# Design review: a minibinder against a YkgJ family protein

The target was a YkgJ family cysteine cluster protein from Methanomicrobiales.

Target sequence: MSFYCQQCGECCSCLGLVLTIIEQTGEYEFRIKNEYTNEEHYVTVDEDKRHLFPDRSIFDKEPYACPFLREDPENNRVCCTVHATRTDMCKSYSCWRILILDKNGNRAGRVMENRYFSAETNELEKFREEEIKDITEPDTDKWDRIIIDKLRKAGYTIHK

Starting binder sequence: QRFRDLSDEEKAEIFERIRKRHVELRARAKDPERLRKAHRRAFIFLFGDFGDEILEEIDRILQ

In silico complex, binder last:
């Protein structure tokens, strides 16, 4: 199952700590540095997102967000404004290791590293609060099996 | 995940780079609690499951 970004912004809201702009080489062209690997990259703001780029209001909410994260109010989500030219780190990132679909096959949520459980529907968030959050199994493989069993019994489809 | 595959020498170099940047960022933070939350999430992005372990080790070293 291919990774498909839902544009929720959870991962990108902290990447300003990792990725910094070290030079602006054009109106929409930037050289950036990964502060932990010292790798540098050139990125360009996607043409269809240049109208979003001047609105810096996202940083009032998320002061450590990636420099290129912006609100996309027309679609009620955020977006990576350099998506086409983003770094290999961002291209290779998968935001789920367990994908949760509802009974209709729609994406309901995901589990990520450190057992971070992101519910994308109110029903699944209630389920997480009631059935998942207090599980104290130290073995990650066993923990995965426990939560997958609970989710399947509740009618969810699980991809791992 | 990729951190897991590194040699001990490579891990030590990464830890030292992380420590130095961590000290620098903490010294300039206007809201240290907000910085700490964002930093932990960034490390989970960078290092996956080892992100919390790395931050705990850095906290121990810095006391």
């Amino acid at each position: 199952m291919s990774f498909y970004c839902q544009q929720c912004g959870e991962c990108c809201s902290c990447l300003g700590l990792v990725l910094t702009i070290i030079e602006q080489t054009g109106e929409y062209e930037f050289r950036i540095k990964n502060e932990y690997t010292n790798e540098e990259h050139y990125v360009t703001v996607d043409e269809d997102k240049r109208h979003l780029f001047p609105d810096r209001s996202i940083f009032d909410k998320e002061p450590y967000a990636c420099p290129f994260l912006r609100e996309d109010p027309e679609n009620n989500r955020v977006c990576c404004t350099v998506h086409a030219t983003r770094t290999d780190m961002c291209k290779s990132y998968s935001c789920w290791r367990i994908l949760i679909l509802d009974k209709n096959g729609n994406r309901a949520g995901r589990v990520m590293e450190n057992r971070y459980f992101s519910a994308e529907t109110n029903e699944l968030e209630k389920f997480r609060e009631e059935e998942i959050k207090d599980i104290t199994e130290p073995d990650t493989d066993k923990w995965d099996r426990i939560i997958i069993d609970k989710l399947r019994k509740a009618g969810y489809t699980i991809h791992k | 995940q990729r951190f897991r595959d590194l040699s001990d020498e490579e891990k030590a170099e990464i830890f030292e780079r992380i420590r130095k940047r961590h000290v620098e960022l903490r010294a300039r933070a206007k809201d240290p609690e907000r910085l700490r939350k964002a930093h932990r999430r960034a490390f989970i992005f960078l290092f996956g499951d080892f992100g919390d372990e790395i931050l705990e080790e850095i906290d121990r070293i810095l006391q």

All structures and binding changes described here were predicted by computer, not measured in the lab.

## Trial 1: R41H+F45I

In the binder's second helix, R41 hydrogen-bonded to the backbone of target E10 and lay against C14, while F45 sat among target C11, L15, M89, C90 and Y93. R41H+F45I did not appreciably alter predicted affinity, so the starting sequence remained the working design. H41 traded the backbone bond for a hydrogen bond to target R110 and contact with C11 and Y116, while I45 lost target C90. Gains and losses may have cancelled.

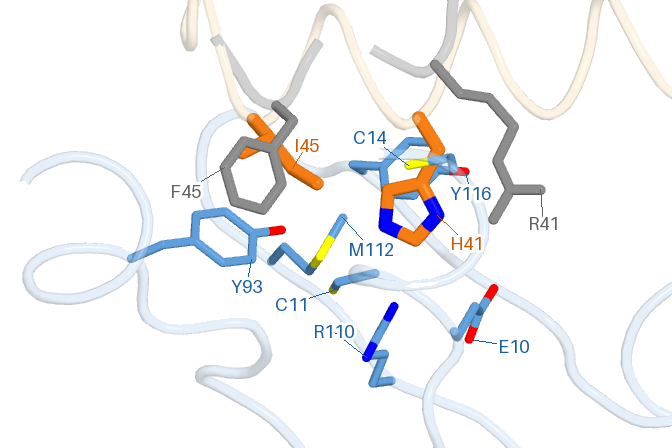
R41H+F45I near target E10, C14, Y93 and R110, with old side chains gray, new ones orange and target residues blue. Each close-up shows one of several predicted models, with close polar atoms joined by dashes; the text follows the consensus of the predictions, so the two can differ.

## Trial 2: L35M+D52S

Binder L35, in helix 2, touched target L17 and Y64; D52, in helix 3, had no stable partner. With L35M+D52S, the binder was predicted to bind about as before, and neither edit was kept. M35 held only target Y64, and binder R41 lost target C14. Methionine probably preserved enough of leucine's nonpolar character.

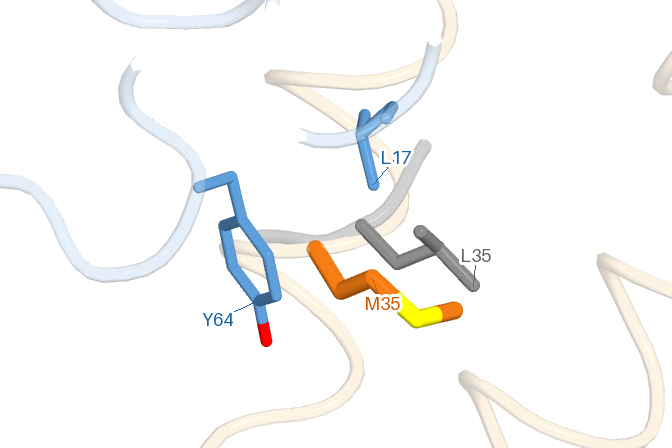
L35M beside target L17 and Y64.

## Trial 3: D49K+D52V

Neither D49, in a binder loop, nor D52 made lasting contact with the target. The D49K+D52V variant and the working design were predicted to bind alike, so nothing was carried forward. The new side chains also found no partner, which may explain why a sizeable change in charge mattered so little.

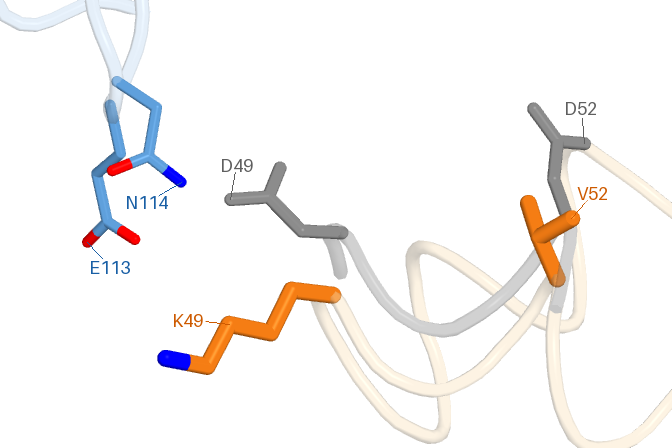
D49K+D52V with target E113 and N114.

## Trial 4: R2L+F45I

R2, near the binder's N terminus, was outside the interface, whereas F45 occupied the nonpolar patch around target L15 and M89. R2L+F45I had essentially no computed effect and was set aside. L2 stayed unengaged, and I45 kept all of phenylalanine's partners except target C90. A smaller hydrophobic residue seemed adequate in this background.

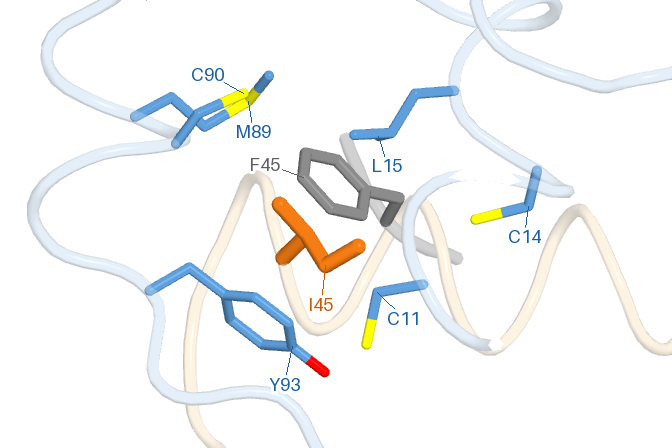
F45I among target C11, L15, M89, C90 and Y93.

## Trial 5: I44T+D52M

Binder I44, in helix 2, and D52 both lacked a consistent target contact. I44T+D52M left predicted affinity about the same and was not retained. T44 met target W96, M52 grazed target H159, and binder R41 formed a salt bridge with target E10. These added contacts brought no evident benefit.

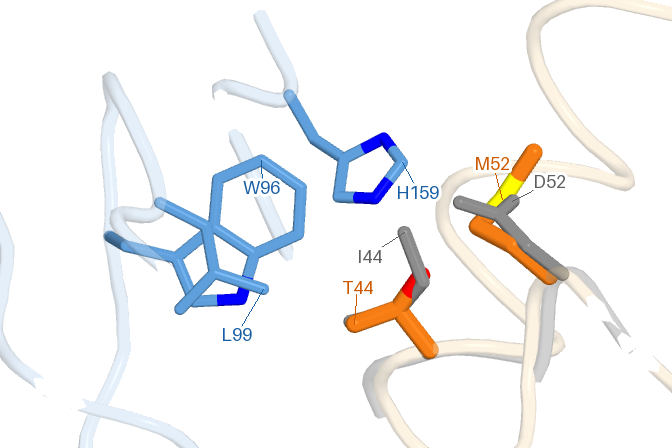
I44T+D52M with target W96, L99 and H159, the old binder overlaid on the new pose.

## Trial 6: L35E+A42S

In helix 2, binder L35 rested on target L17 and Y64, and A42 on target C14. With L35E+A42S, the binder was predicted to bind more loosely, and the pair was dropped. The variant could not be placed reliably, leaving its contacts unknown. Burying a charge or a hydroxyl against nonpolar surface may have been costly, but either edit could have been responsible.

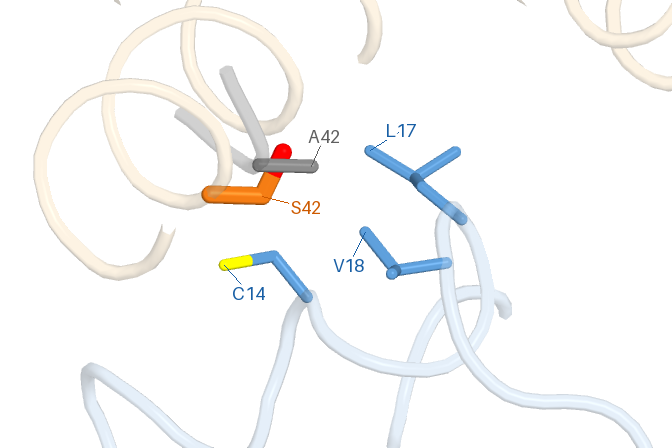
A42S with target C14, L17 and V18.

## Trial 7: R34K+L46V

Early in helix 2, binder R34 hydrogen-bonded to the backbone of target K61 and touched P63; toward the other end, L46 lay against target V18 and Y36. The R34K+L46V variant was predicted to bind much more tightly and became the working design.

K34 kept target P63 without the hydrogen bond. V46 kept leucine's partners and added target M89. Binder H39 and F47 came against target Y36, while binder R21 left it. The shorter valine may have let the helix settle closer, though its contribution was not separated from lysine's.

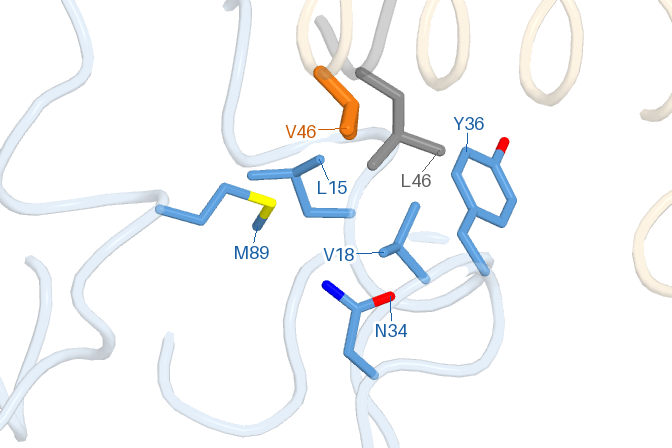
L46V among target L15, V18, Y36 and M89.

## Trial 8: I18F+R21Q

In helix 1, binder I18 touched target Y36, while R21 hydrogen-bonded to the backbone of target G16 and L17 and leaned on E35. I18F+R21Q was computed to be favorable and joined the working design.

F18 only brushed target Y36, and Q21 only brushed target L17 and Y36. In helix 2, however, binder K34 and R40 formed salt bridges with target E62 and E113, respectively, and A38 reached target C14. A looser hold by helix 1 may have freed helix 2 to meet these acidic residues.

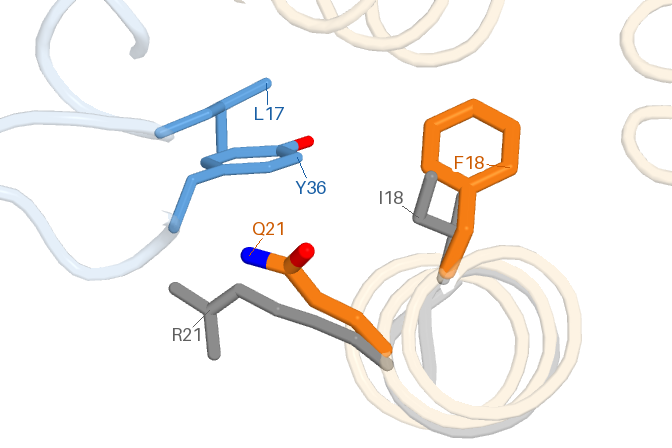
I18F+R21Q with target L17 and Y36, the old binder overlaid on the new pose.

## Trial 9: Q21R+F45I

Binder Q21 skimmed target L17 and Y36, and F45 still filled its nonpolar patch. Q21R+F45I decreased predicted affinity and was rejected. The pose shifted: R21 lay on target E35 and Y36, I45 lost target M89 and C90, and binder R41 lost its bond to target E10. Helix 1 seemed to regain contact at the expense of helix 2.

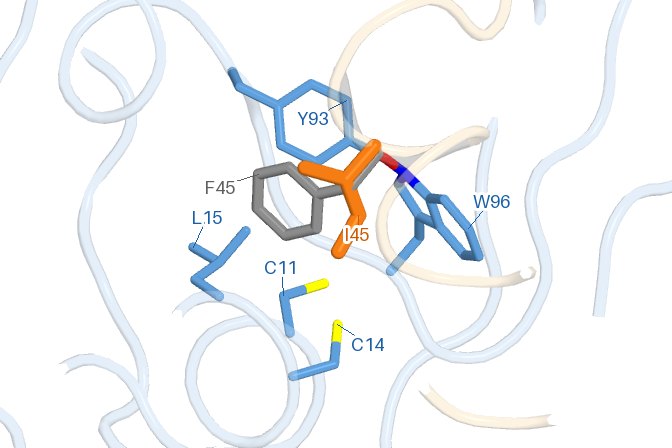
F45I with target C11, L15 and Y93, the old binder overlaid on the new pose.

## Trial 10: F18I+F45I

Binder F18 lightly touched target Y36, while F45 spanned the patch from target C11 to Y93. With F18I+F45I, the binder was expected to bind more loosely, so both phenylalanines stayed. I18 settled onto target Y36, but I45 lost target C90 and binder R40 lost its salt bridge to target E113. Better packing on the tyrosine apparently did not compensate.

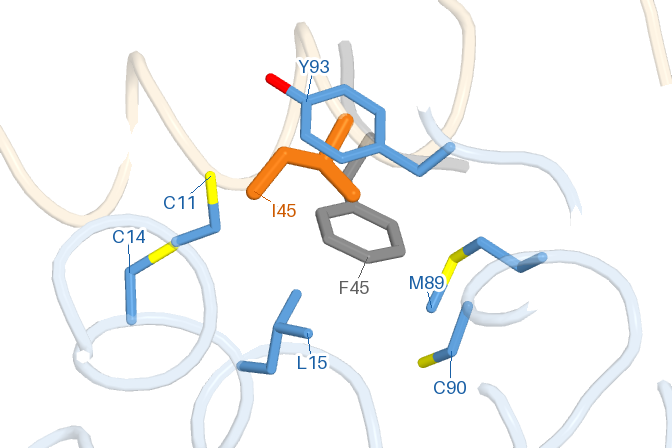
F45I beside target C11, L15, M89, C90 and Y93.

## Trial 11: Q21M+A29F

Binder Q21 made glancing contact with target L17 and Y36, as did loop residue A29 with target Y64. The Q21M+A29F variant was predicted to bind far more weakly than the working design and was discarded. M21 pressed on target Y36 and F29 on target Y64, but binder K34 lost target K61, E62 and P63. The added bulk may have disturbed the fit against that target loop.

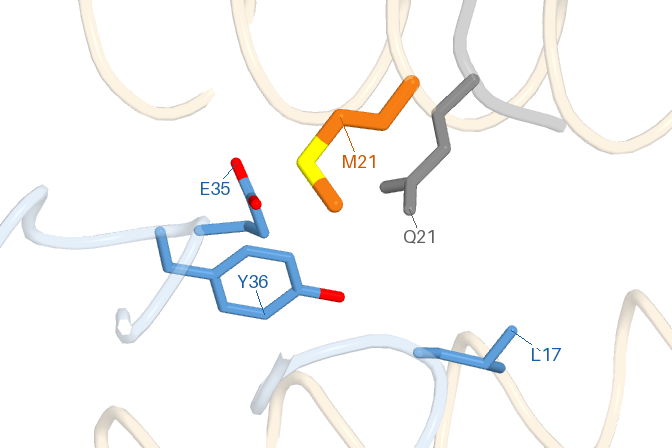
Q21M near target L17, E35 and Y36.

## Trial 12: I14V+F45I

Binder I14, in helix 1, had no regular partner, whereas F45 nestled around target L15 and M89. I14V+F45I was modelled as unfavorable and was not kept. V14 grazed target Y36, and I45 lost target C90. Binder R40 and R41 lost their salt bridges to target E113, which now lay near binder D49. Exchanging attraction for repulsion plausibly contributed.

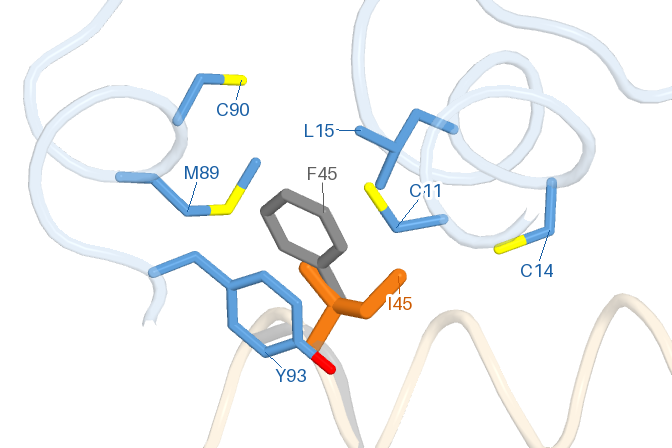
F45I with target C11, C14, M89, C90 and Y93.

## Trial 13: H39Y+R41Q

In mid-helix 2, binder H39 touched target L17, while R41 bonded to the backbone of target E10, lay along C14 and paired with E113. H39Y+R41Q sharply decreased predicted affinity and was rejected. Y39 kept target L17. Q41 touched target C11 and C14 and hydrogen-bonded to Y93, but binder R40 and I44 also left target E113. Neutral glutamine probably could not replace arginine here, although the larger tyrosine may have shared the blame.

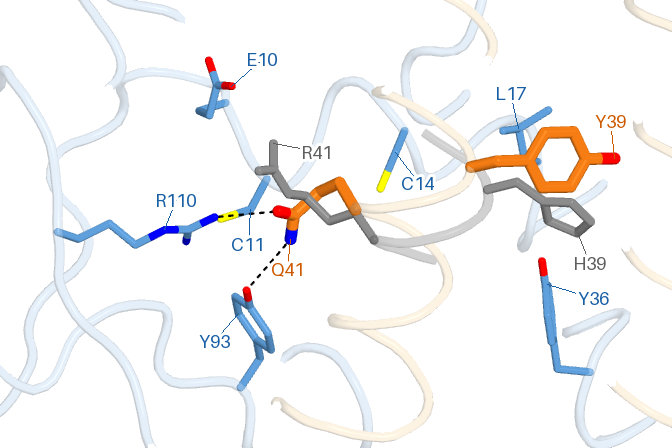
H39Y+R41Q among target E10, C14, L17 and Y93.

## Trial 14: L35T+H39A

Binder L35 lay against target Y64, and H39 against target L17. With L35T+H39A, the binder was predicted to bind much more loosely, and the working design stood. T35 kept target Y64 and added a hydrogen bond to it, but A39 scarcely reached target L17. Binder K34 and R40 lost their salt bridges. The smaller side chains may have left helix 2 poorly supported.

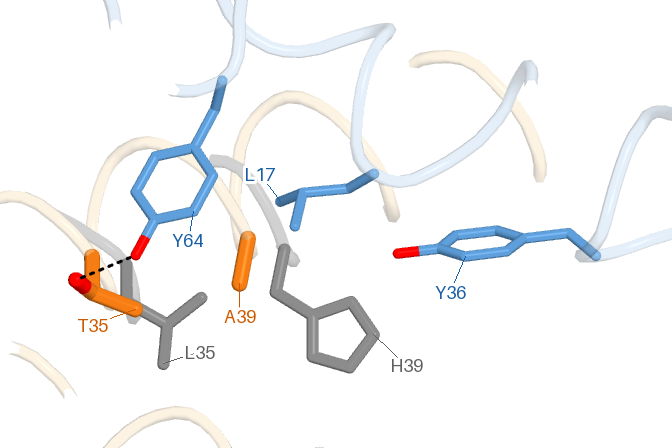
L35T+H39A beside target L17, Y36 and Y64.

## Trial 15: K20R+F45I

Binder K20, in helix 1, made no persistent contact, while F45 covered the patch that included target C90. The K20R+F45I variant was predicted to bind more weakly than the working design and was dropped. R20 remained unengaged, I45 lost target C90, and binder R40 lost target E113. Since K20R was conservative and outside the interface, removal of the aromatic ring was the likelier cause.

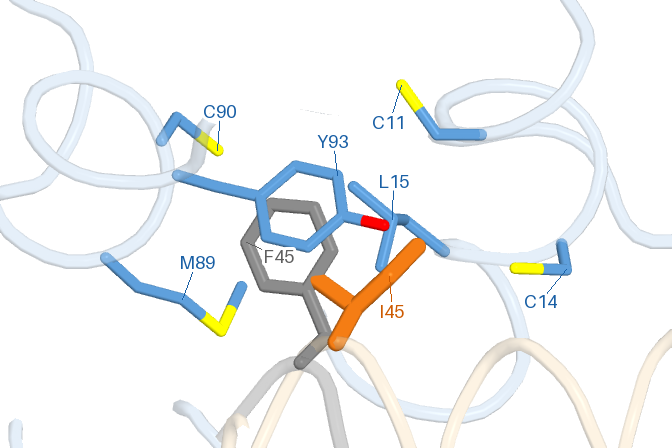
F45I near target C11, L15, M89, C90 and Y93.

## Trial 16: R41Y+A42P

Binder R41 engaged target E10, C14 and E113, and neighboring A42 also touched target C14. R41Y+A42P was computed to be strongly unfavorable and was discarded. No dependable pose emerged to explain this. Proline lacks the backbone NH needed within a helix and may have distorted helix 2, while tyrosine removed a positive charge.

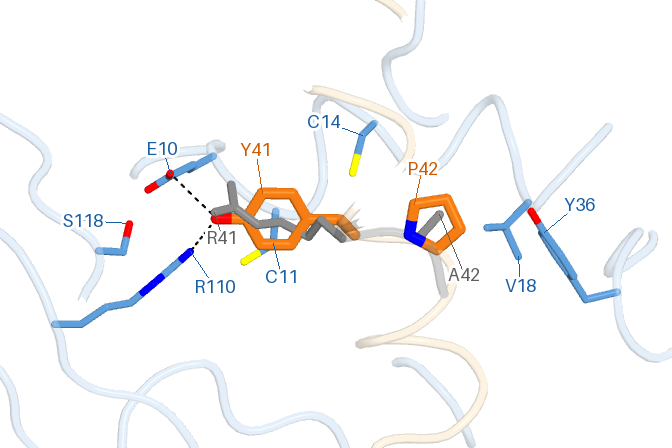
R41Y+A42P with target E10, C11, C14 and V18.

## Trial 17: Q21L+A29F

Binder Q21 just reached target L17 and Y36, and A29 just reached target Y64. Q21L+A29F decreased predicted affinity and was not adopted. L21 rested on target Y36 and F29 on target Y64, while binder K34 again lost target K61, E62 and P63, this time meeting Y64. The resemblance to trial 11 suggested crowding by F29, though both trials also made position 21 hydrophobic.

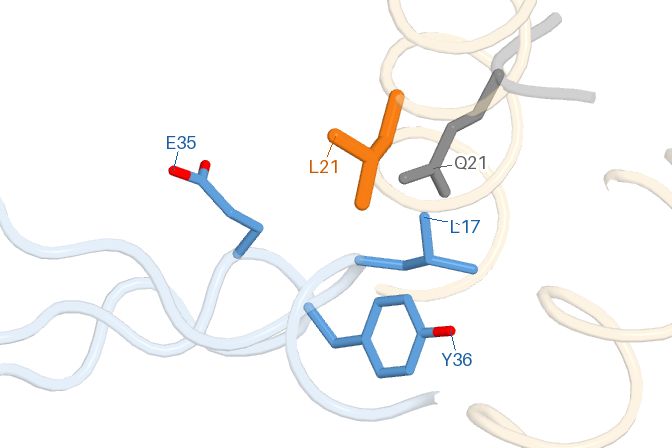
Q21L beside target L17, E35 and Y36.

## Trial 18: F18L+V46I

Binder F18 brushed target Y36, and V46 sat against target V18 and Y36. With F18L+V46I, the binder was predicted to bind far more loosely, so neither edit was kept. L18 lay on target Y36 and I46 added target M89, but binder L25, R40 and R41 lost interactions with target L17, E113 and E10, respectively. Extra bulk at position 46, or a firmer hold at 18, may have unseated helix 2.

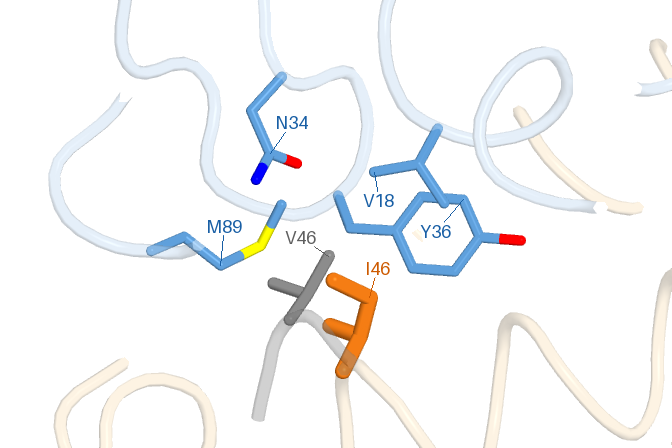
V46I among target V18, N34, Y36 and M89.

## The final design: I18F+R21Q+R34K+L46V

The best design combined the edits of trials 7 and 8. Its interface was modelled with confidence, and it was predicted to bind much more tightly than the starting binder.

Final binder sequence: QRFRDLSDEEKAEIFERFRKQHVELRARAKDPEKLRKAHRRAFIFVFGDFGDEILEEIDRILQ

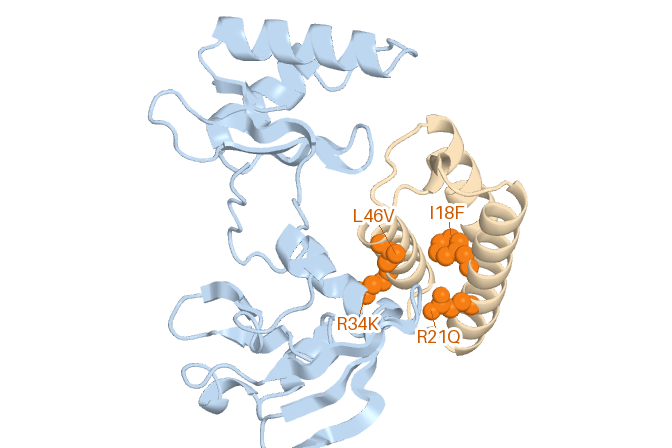
The final complex, with the target pale blue, the binder pale orange and the side chains of I18F+R21Q+R34K+L46V as orange spheres.

## What the target wants from a binder

The predictions favored an interface carried by helix 2, with a closely fitted nonpolar center. This meant an aromatic binder F45 against target C11, L15, M89, C90 and Y93, a compact V46 against target V18 and Y36, and F47 beside target Y36. Small binder A38 and A42 faced target C14, while the larger L35 and H39 covered target Y64 and L17. Isoleucine at 45 was tolerated in the starting binder, but every later variant containing it was predicted to be weaker.

Around that center, the predictions favored positive side chains: binder K34 for target E62, and R40 and R41 for target E113, with R41 also bonding to the backbone of target E10. Binder D52 ended up hydrogen-bonded to target N114 and T140, so its early tolerance of edits may not carry over. In helix 1, the lightly touching F18 and Q21 fared better than variants that pressed harder on target Y36.

Because edits came in pairs, preferences at single positions remained inferences. With that limit, the predictions argued against bulk at binder position 29 combined with a hydrophobic 21, acidic or small polar residues at 35, alanine at 39, a neutral 41 in the final background, enlarging V46, and proline within helix 2.